# A nanobody against a Methanocella DUF473 protein

The surface this nanobody covers on the Methanocella DUF473 domain-containing protein combines an arginine-rich helix, neighbouring strands bearing hydrophobic side chains, and the C-terminal tail.

Target sequence: MRLVALTGLSRDALNELSRRRVRTFEFHSANNVLAFSELSAGDRVFLVDASPSDLAPGLCGCIATIKAFDTRMQHVFFSSPGQSEEVESMSARAQLSFYSLGKIKSIERVGLYEPIHVEVIEVTYCEAR

Starting nanobody: QVQLQESGGGLVQAGGSLRLSCAASGHIFGITAMGWFRQAPGKEREFVGAIIMIFGSTSYADSVKDRFTISRDNAKNTVYLEMNNLKPEDTAVYYCAAAVSGSYEPSDPSAYNYWGQGTQVTVSS

The predicted pose of the binder on its target:
Amino acid sequence: MRLVALTGLSRDALNELSRRRVRTFEFHSANNVLAFSELSAGDRVFLVDASPSDLAPGLCGCIATIKAFDTRMQHVFFSSPGQSEEVESMSARAQLSFYSLGKIKSIERVGLYEPIHVEVIEVTYCEAR
Amino acid sequence: QVQLQESGGGLVQAGGSLRLSCAASGHIFGITAMGWFRQAPGKEREFVGAIIMIFGSTSYADSVKDRFTISRDNAKNTVYLEMNNLKPEDTAVYYCAAAVSGSYEPSDPSAYNYWGQGTQVTVSS
Repeated sequence: MRLVALTGLSRDALNELSRRRVRTFEFHSANNVLAFSELSAGDRVFLVDASPSDLAPGLCGCIATIKAFDTRMQHVFFSSPGQSEEVESMSARAQLSFYSLGKIKSIERVGLYEPIHVEVIEVTYCEAR
Repeated sequence: QVQLQESGGGLVQAGGSLRLSCAASGHIFGITAMGWFRQAPGKEREFVGAIIMIFGSTSYADSVKDRFTISRDNAKNTVYLEMNNLKPEDTAVYYCAAAVSGSYEPSDPSAYNYWGQGTQVTVSS
């Protein structure tokens, strides 16, 4: 199955999703946030603990269903004596439900700041790395 | 529907070793954890250990920690319970269980949706 990949997640976050079946995630990287521009509730995604540059065939992760999500802009203000600073950040927050384990067969790379697509197969087990 | 079949039980002397197998079949995709439980005559069912299907994290009851090991054979869809340094108090029927939905707590039998028939382990003194 061809899925959007959400990358850079921790092993602990993936373990927790598989154990608890439903979890809310926040995403801040450009690839991950932009992925939500082509996603809807009910769509499936592939979650993996590798960075975009470390994606490779044979990597294991979670296939999850999107229950809900939103994207937002945050403004953060820092104040210190004699200094004031504003930083803008984009984020996506998604409630995901565990569907199954998957393993990457192939990776479609289209460039920086674009969604990453992977071809995955369902598996029953992921070995520790 | 998931079917679980335990095997490998039997009679063993104290200090001995035994390996139980649990083969999973049917609708096995979506299993998130496999657990081992045991029940001695006249006692409540007791948690032994569990393995999470993603990245293979294991947990064990304190009474069996460092003596029992859970592992998995991906090609056979089989989970093993390797029991070493067996004691008479390890005598019980051992059950394999699988979790596919809902909240997961490894030591809670109600977190598991499917159960095997059980296999007898008897440790003689």

Initially, CDR1 meets the tail, helix and strands, CDR2 lies between helix and tail, and CDR3 reaches the helix's end. Numbering is sequential along each chain, without an antibody scheme. All structures are modelled and all binding effects computed from them, with nothing measured. Each step modifies the template, the best design so far.

## Step 1: Ile52Arg

Swap in Ile52Arg and the nanobody ends up a weaker predicted binder, so the template stands. Ile52 in CDR2 rests against target Arg19, whereas the variant cannot be placed reliably. Charge repulsion is conceivable, but there are no new contacts to judge by.

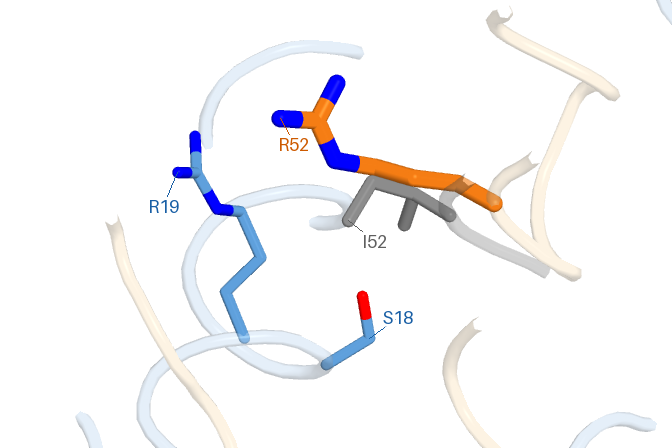
Ile52Arg beside target Ser18 and Arg19, with the old side chain gray, the new one orange and target residues blue. Throughout, dashed lines are the polar contacts of just the one model drawn; the text follows the consensus of the predictions, so the two can differ.

## Step 2: Phe29Tyr + Ile54Leu + Ser101Pro

Against the target, Phe29Tyr + Ile54Leu + Ser101Pro is predicted to perform better, and becomes the template. In CDR1, Tyr29 keeps the contacts with target Glu122, Val123 and Thr124. In CDR2, Leu54 adds target Cys62 to a patch including Leu14, Leu101 and Cys126.

In CDR3, Pro101 retains target Arg21 and adds Phe98, while binder Gly102 gains a backbone hydrogen bond to target Arg19. Fuller nonpolar packing may explain the gain, though no replacement is isolated.

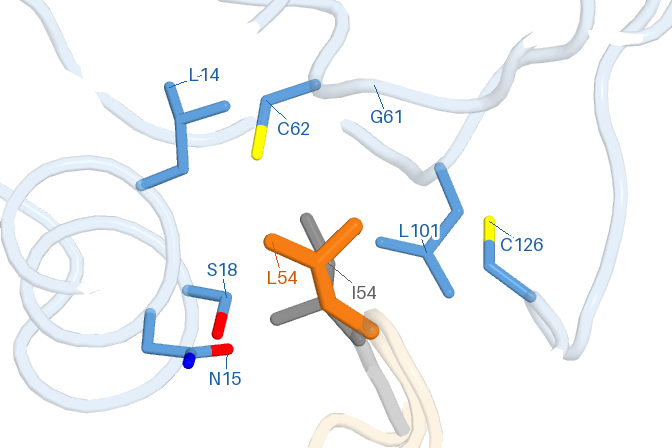
Ile54Leu among target Leu14, Asn15, Cys62, Leu101 and Cys126.

## Step 3: Ile52Arg + Ser103Asp

For Ile52Arg + Ser103Asp, we'd expect stronger binding than the template's, and both carry forward. Ile52 only grazes the target here, whereas Arg52 hydrogen-bonds to the backbone of target Asn15, despite lying near Arg19. In CDR3, Asp103 trades serine's backbone hydrogen bond with target Arg19 for salt bridges to Arg19 and Arg20, and CDR2 loses some tail contacts.

The acid may offset the added positive charge, but the template has also changed since step 1.

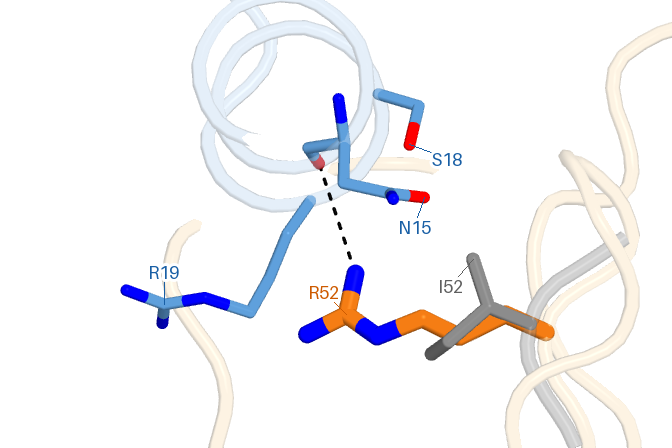
Ile52Arg with target Asn15, Ser18 and Arg19.

## Step 4: Thr32Ile

Swap in Thr32Ile and predicted binding strengthens, giving a new template. Both side chains at this CDR1 position contact target Ser18 and Phe98, but the larger, nonpolar isoleucine probably suits the aromatic ring better. Binder Tyr104 also gains a main-chain hydrogen bond to target Arg19.

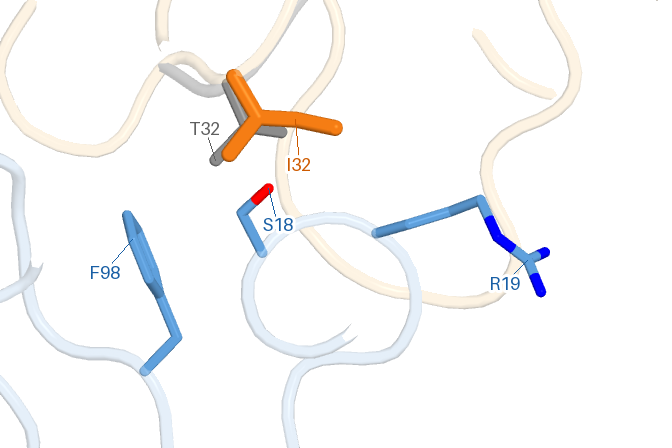
Thr32Ile with target Ser18, Arg19 and Phe98.

## Step 5: Met53Asn + Gly56Asp + Gly102Asp

Met53Asn + Gly56Asp + Gly102Asp performs far worse than the template in prediction, and is dropped. In CDR2, Asn53 adds a hydrogen bond to target Thr124's backbone, and Asp56 meets target Glu127. Asp102 keeps glycine's backbone bond.

However, binder Tyr29, Arg72 and Asn77 lose interactions with target Thr124. Setting acid against acid may disturb the tail.

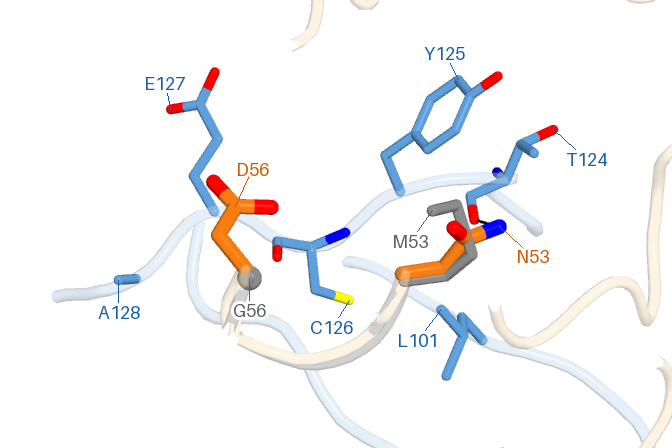
Met53Asn + Gly56Asp along target Thr124 to Ala128.

## Step 6: Met53Asn + Gly56Asp + Glu105Asp

For Met53Asn + Gly56Asp + Glu105Asp, we'd expect far weaker binding, so the template stays. There, Met53 contacts target Tyr125 and Cys126, Gly56 skims them, and Glu105 in CDR3 has no consistent partner. The variant has no dependable placement, though suspicion falls on the pair shared with step 5.

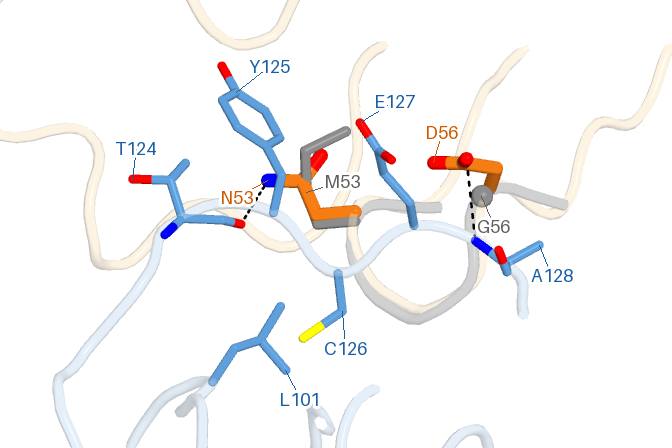
Met53Asn + Gly56Asp with target Leu101 and Thr124 to Ala128.

## Step 7: Arg52Ala + Leu54His + Phe55Leu

Swap in Arg52Ala + Leu54His + Phe55Leu and predicted binding falls steeply; none is kept. In the template, Arg52 hydrogen-bonds to target Asn15 and Ser18, Leu54 occupies the hydrophobic patch, and Phe55 lies against target Arg11 and Leu14. The variant's position is uncertain, but lost hydrogen bonds, a polar histidine and a missing phenyl ring could each contribute.

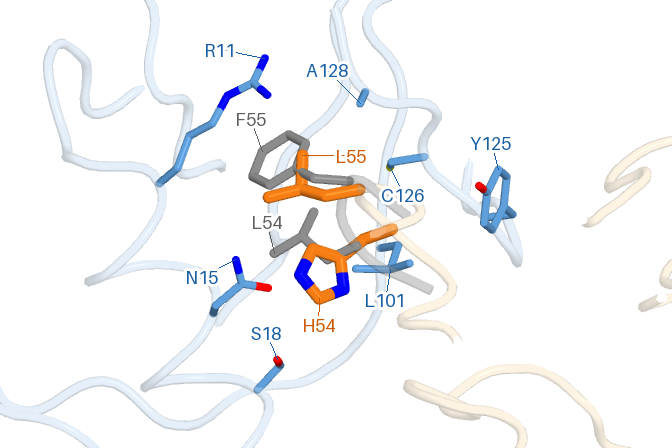
Leu54His + Phe55Leu laid onto the earlier design's pose, near target Arg11, Asn15, Leu101 and Cys126.

## Step 8: Gly56Asp + Gly102Asp

Against the target, Gly56Asp + Gly102Asp is computed to perform far worse, and is discarded. Asp56 gains hydrogen bonds to target Tyr125 and Ala128 and touches Glu127, while Asp102 preserves the backbone bond to target Arg19.

These contacts don't explain the loss. Charge or the loss of glycine's backbone freedom may matter, and a large drop evidently doesn't require Met53Asn.

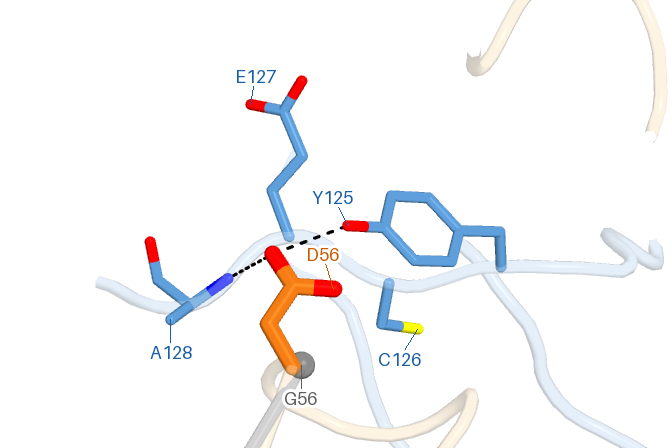
Gly56Asp beside target Tyr125 to Ala128.

## Step 9: Met53Asn + Val100Arg

For Met53Asn + Val100Arg, we'd expect stronger binding, and this becomes the template. Asn53 keeps methionine's packing against target Tyr125 and backbone bond to Cys126, while its amide adds a hydrogen bond to target Thr124's backbone.

Neither residue at CDR3 position 100 touches the target consistently. The new bond is a plausible cause, though Arg100 could act indirectly.

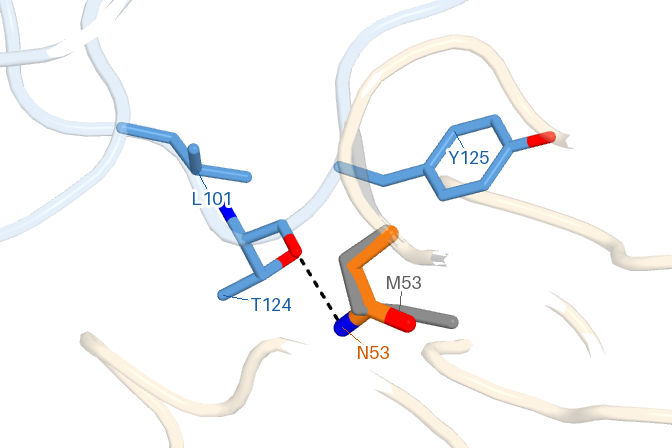
Met53Asn with target Leu101, Thr124 and Tyr125.

## Step 10: Tyr29Ser + Asn53Ile

Swap in Tyr29Ser + Asn53Ile and the nanobody ends up a far weaker predicted binder, leaving the template unchanged. No reliable complex emerges. Serine is presumably too small to cover target Glu122 through Thr124 as Tyr29 does, and isoleucine cannot make Asn53's side-chain hydrogen bond.

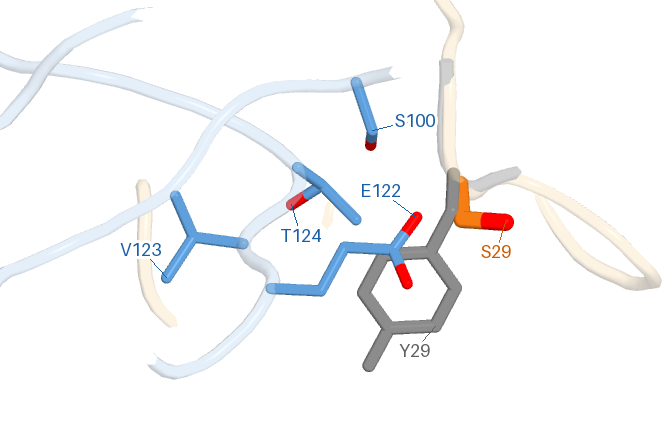
Tyr29Ser laid onto the earlier design's pose, near target Glu122, Val123 and Thr124.

## Step 11: Leu54Tyr + Phe55Arg + Tyr104Phe

Leu54Tyr + Phe55Arg + Tyr104Phe is predicted to perform far worse than the template, and is set aside. Its placement is unresolved. Tyrosine may crowd Leu54's patch, and arginine would put positive charge where Phe55 meets target Arg11. Phe104 at least retains the ring that Tyr104 lays against target Arg19.

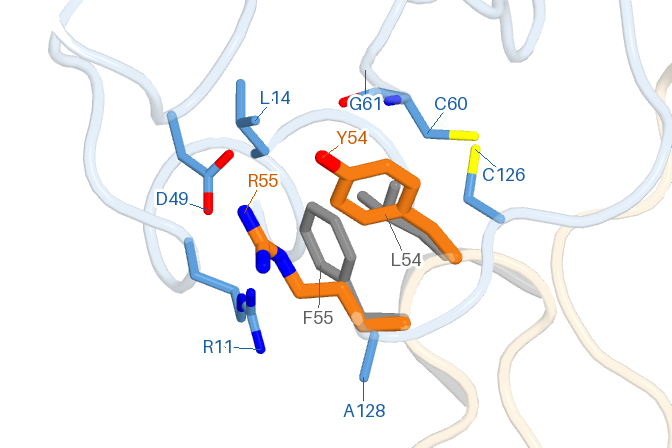
Leu54Tyr + Phe55Arg laid onto the earlier design's pose, near target Arg11, Leu14, Asp49 and Cys126.

## Step 12: Ile28Ser + Gly56Asp + Tyr104Ala

For Ile28Ser + Gly56Asp + Tyr104Ala, we'd expect far weaker binding, so the template holds. Ser28 in CDR1 scarcely reaches target Thr124, isoleucine's partner, and binder Tyr29 loses its packing. Asp56 sits near the like-charged target Glu127. Ala104 keeps a backbone hydrogen bond to target Arg19 but loses the ring contact. Any of these could be costly.

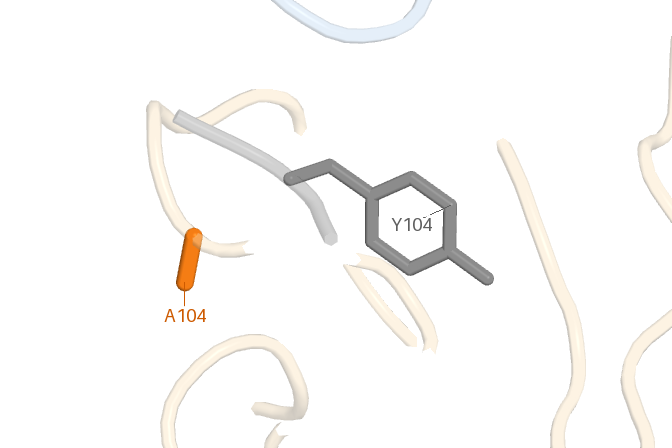
Tyr104Ala, with the old binder laid onto the new pose and no target residue close enough to draw.

## Step 13: Asp103Tyr

Swap in Asp103Tyr and modelled binding becomes far weaker, so aspartate stays. Both residues make the same backbone hydrogen bond to target Arg19, leaving the drop unexplained by contacts. The salt bridges of step 3 are not evident in this template, but attraction to the target's nearby arginines probably still counts.

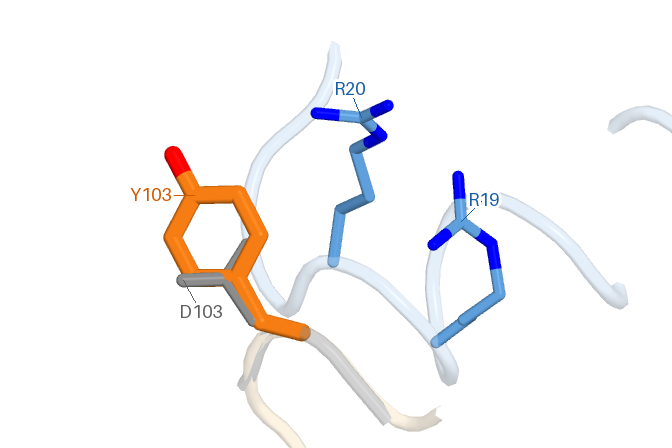
Asp103Tyr beside target Arg19 and Arg20.

## Step 14: Arg52Gln + Gly102Gln

Against the target, Arg52Gln + Gly102Gln is predicted to do far worse, and is not kept. The shorter Gln52 loses arginine's hydrogen bonds to target Asn15 and Ser18, while binder Leu54 and Phe55 lose their hold on target Cys126. Gln102 retains its backbone bond. This suggests a loosened CDR2, without clearing the glycine replacement.

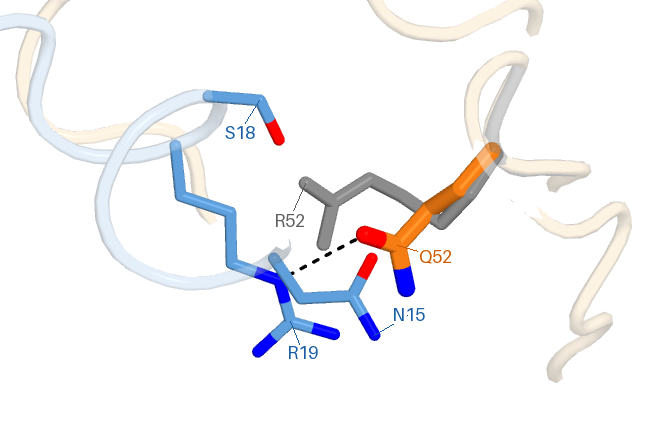
Arg52Gln with target Asn15, Ser18 and Arg19.

## Step 15: Tyr29His + Phe55Tyr

For Tyr29His + Phe55Tyr, we'd expect far weaker binding, and the template remains. His29 hydrogen-bonds to target Glu122 and Thr124 but gives up packing against Val123 and Thr124. Tyr55 exchanges target Leu14 for Ala128.

In the binder's framework, Arg72 gains a salt bridge to target Glu127, and Asn77 loses its bond to target Thr124. The new polar contacts apparently fail to repay the lost packing.

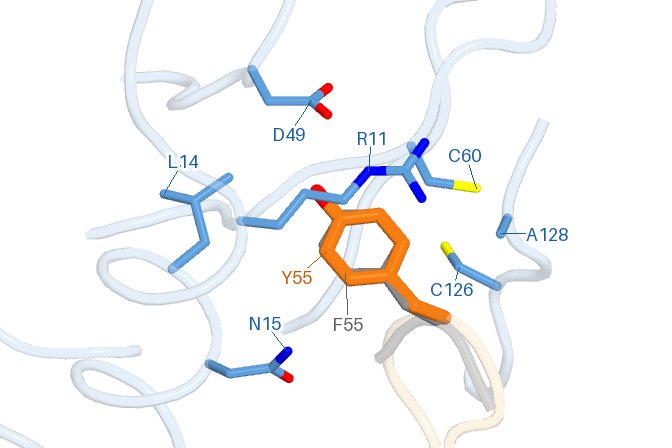
Phe55Tyr among target Arg11, Leu14, Cys126 and Ala128.

## Step 16: Leu54Ala + Phe55Pro

Swap in Leu54Ala + Phe55Pro and predicted binding is far weaker; neither carries forward. No trustworthy placement results. Alanine probably underfills the hydrophobic patch, while proline lacks both Phe55's aromatic ring and its amide hydrogen, which may disrupt backbone pairing with target Cys126.

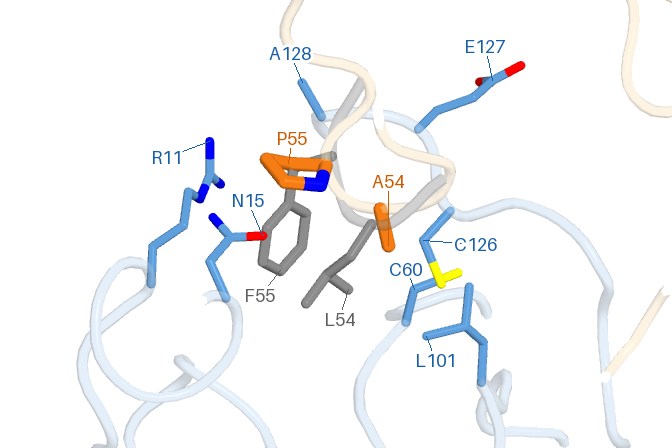
Leu54Ala + Phe55Pro laid onto the earlier design's pose, near target Arg11, Asn15, Leu101 and Cys126.

## What this target wants

The best design comes from step 9 and is predicted to bind far better than the start, with a confidently modelled interface. It carries Phe29Tyr + Thr32Ile + Ile52Arg + Met53Asn + Ile54Leu + Val100Arg + Ser101Pro + Ser103Asp.

Final nanobody: QVQLQESGGGLVQAGGSLRLSCAASGHIYGIIAMGWFRQAPGKEREFVGAIRNLFGSTSYADSVKDRFTISRDNAKNTVYLEMNNLKPEDTAVYYCAAARPGDYEPSDPSAYNYWGQGTQVTVSS

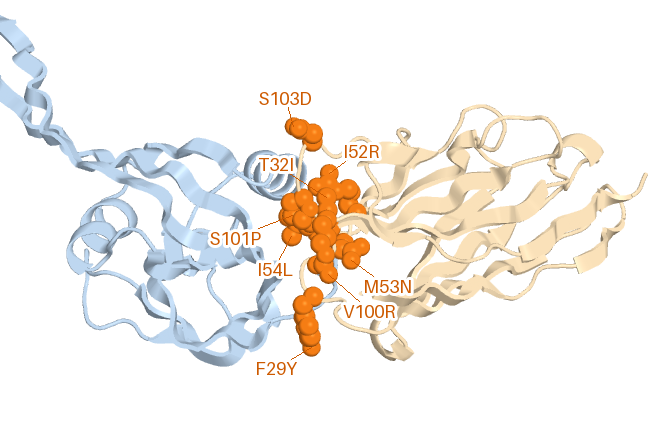
The final complex, with the target pale blue, the binder pale orange and side chains differing from the start as orange spheres.

The predictions favor nonpolar packing: binder Leu54 and Phe55 around target Leu14, binder Ile32 and Pro101 against target Phe98, and a large aromatic at binder position 29 over target Glu122 to Thr124. They favor polar side chains that reach the target's backbone, Arg52 at the helix and Asn53 at the tail. In CDR3, they favor backbone bonding from positions 102 to 104 to target Arg19, with an acid at 103.

They disfavor tyrosine at binder position 103, and combinations that replace Gly56 or Gly102, shrink the contacting aromatics, or make positions 54 and 55 more polar. Among the retained replacements, only Ile32 and Asp103 are supported by single changes, so the other preferences are more tentative.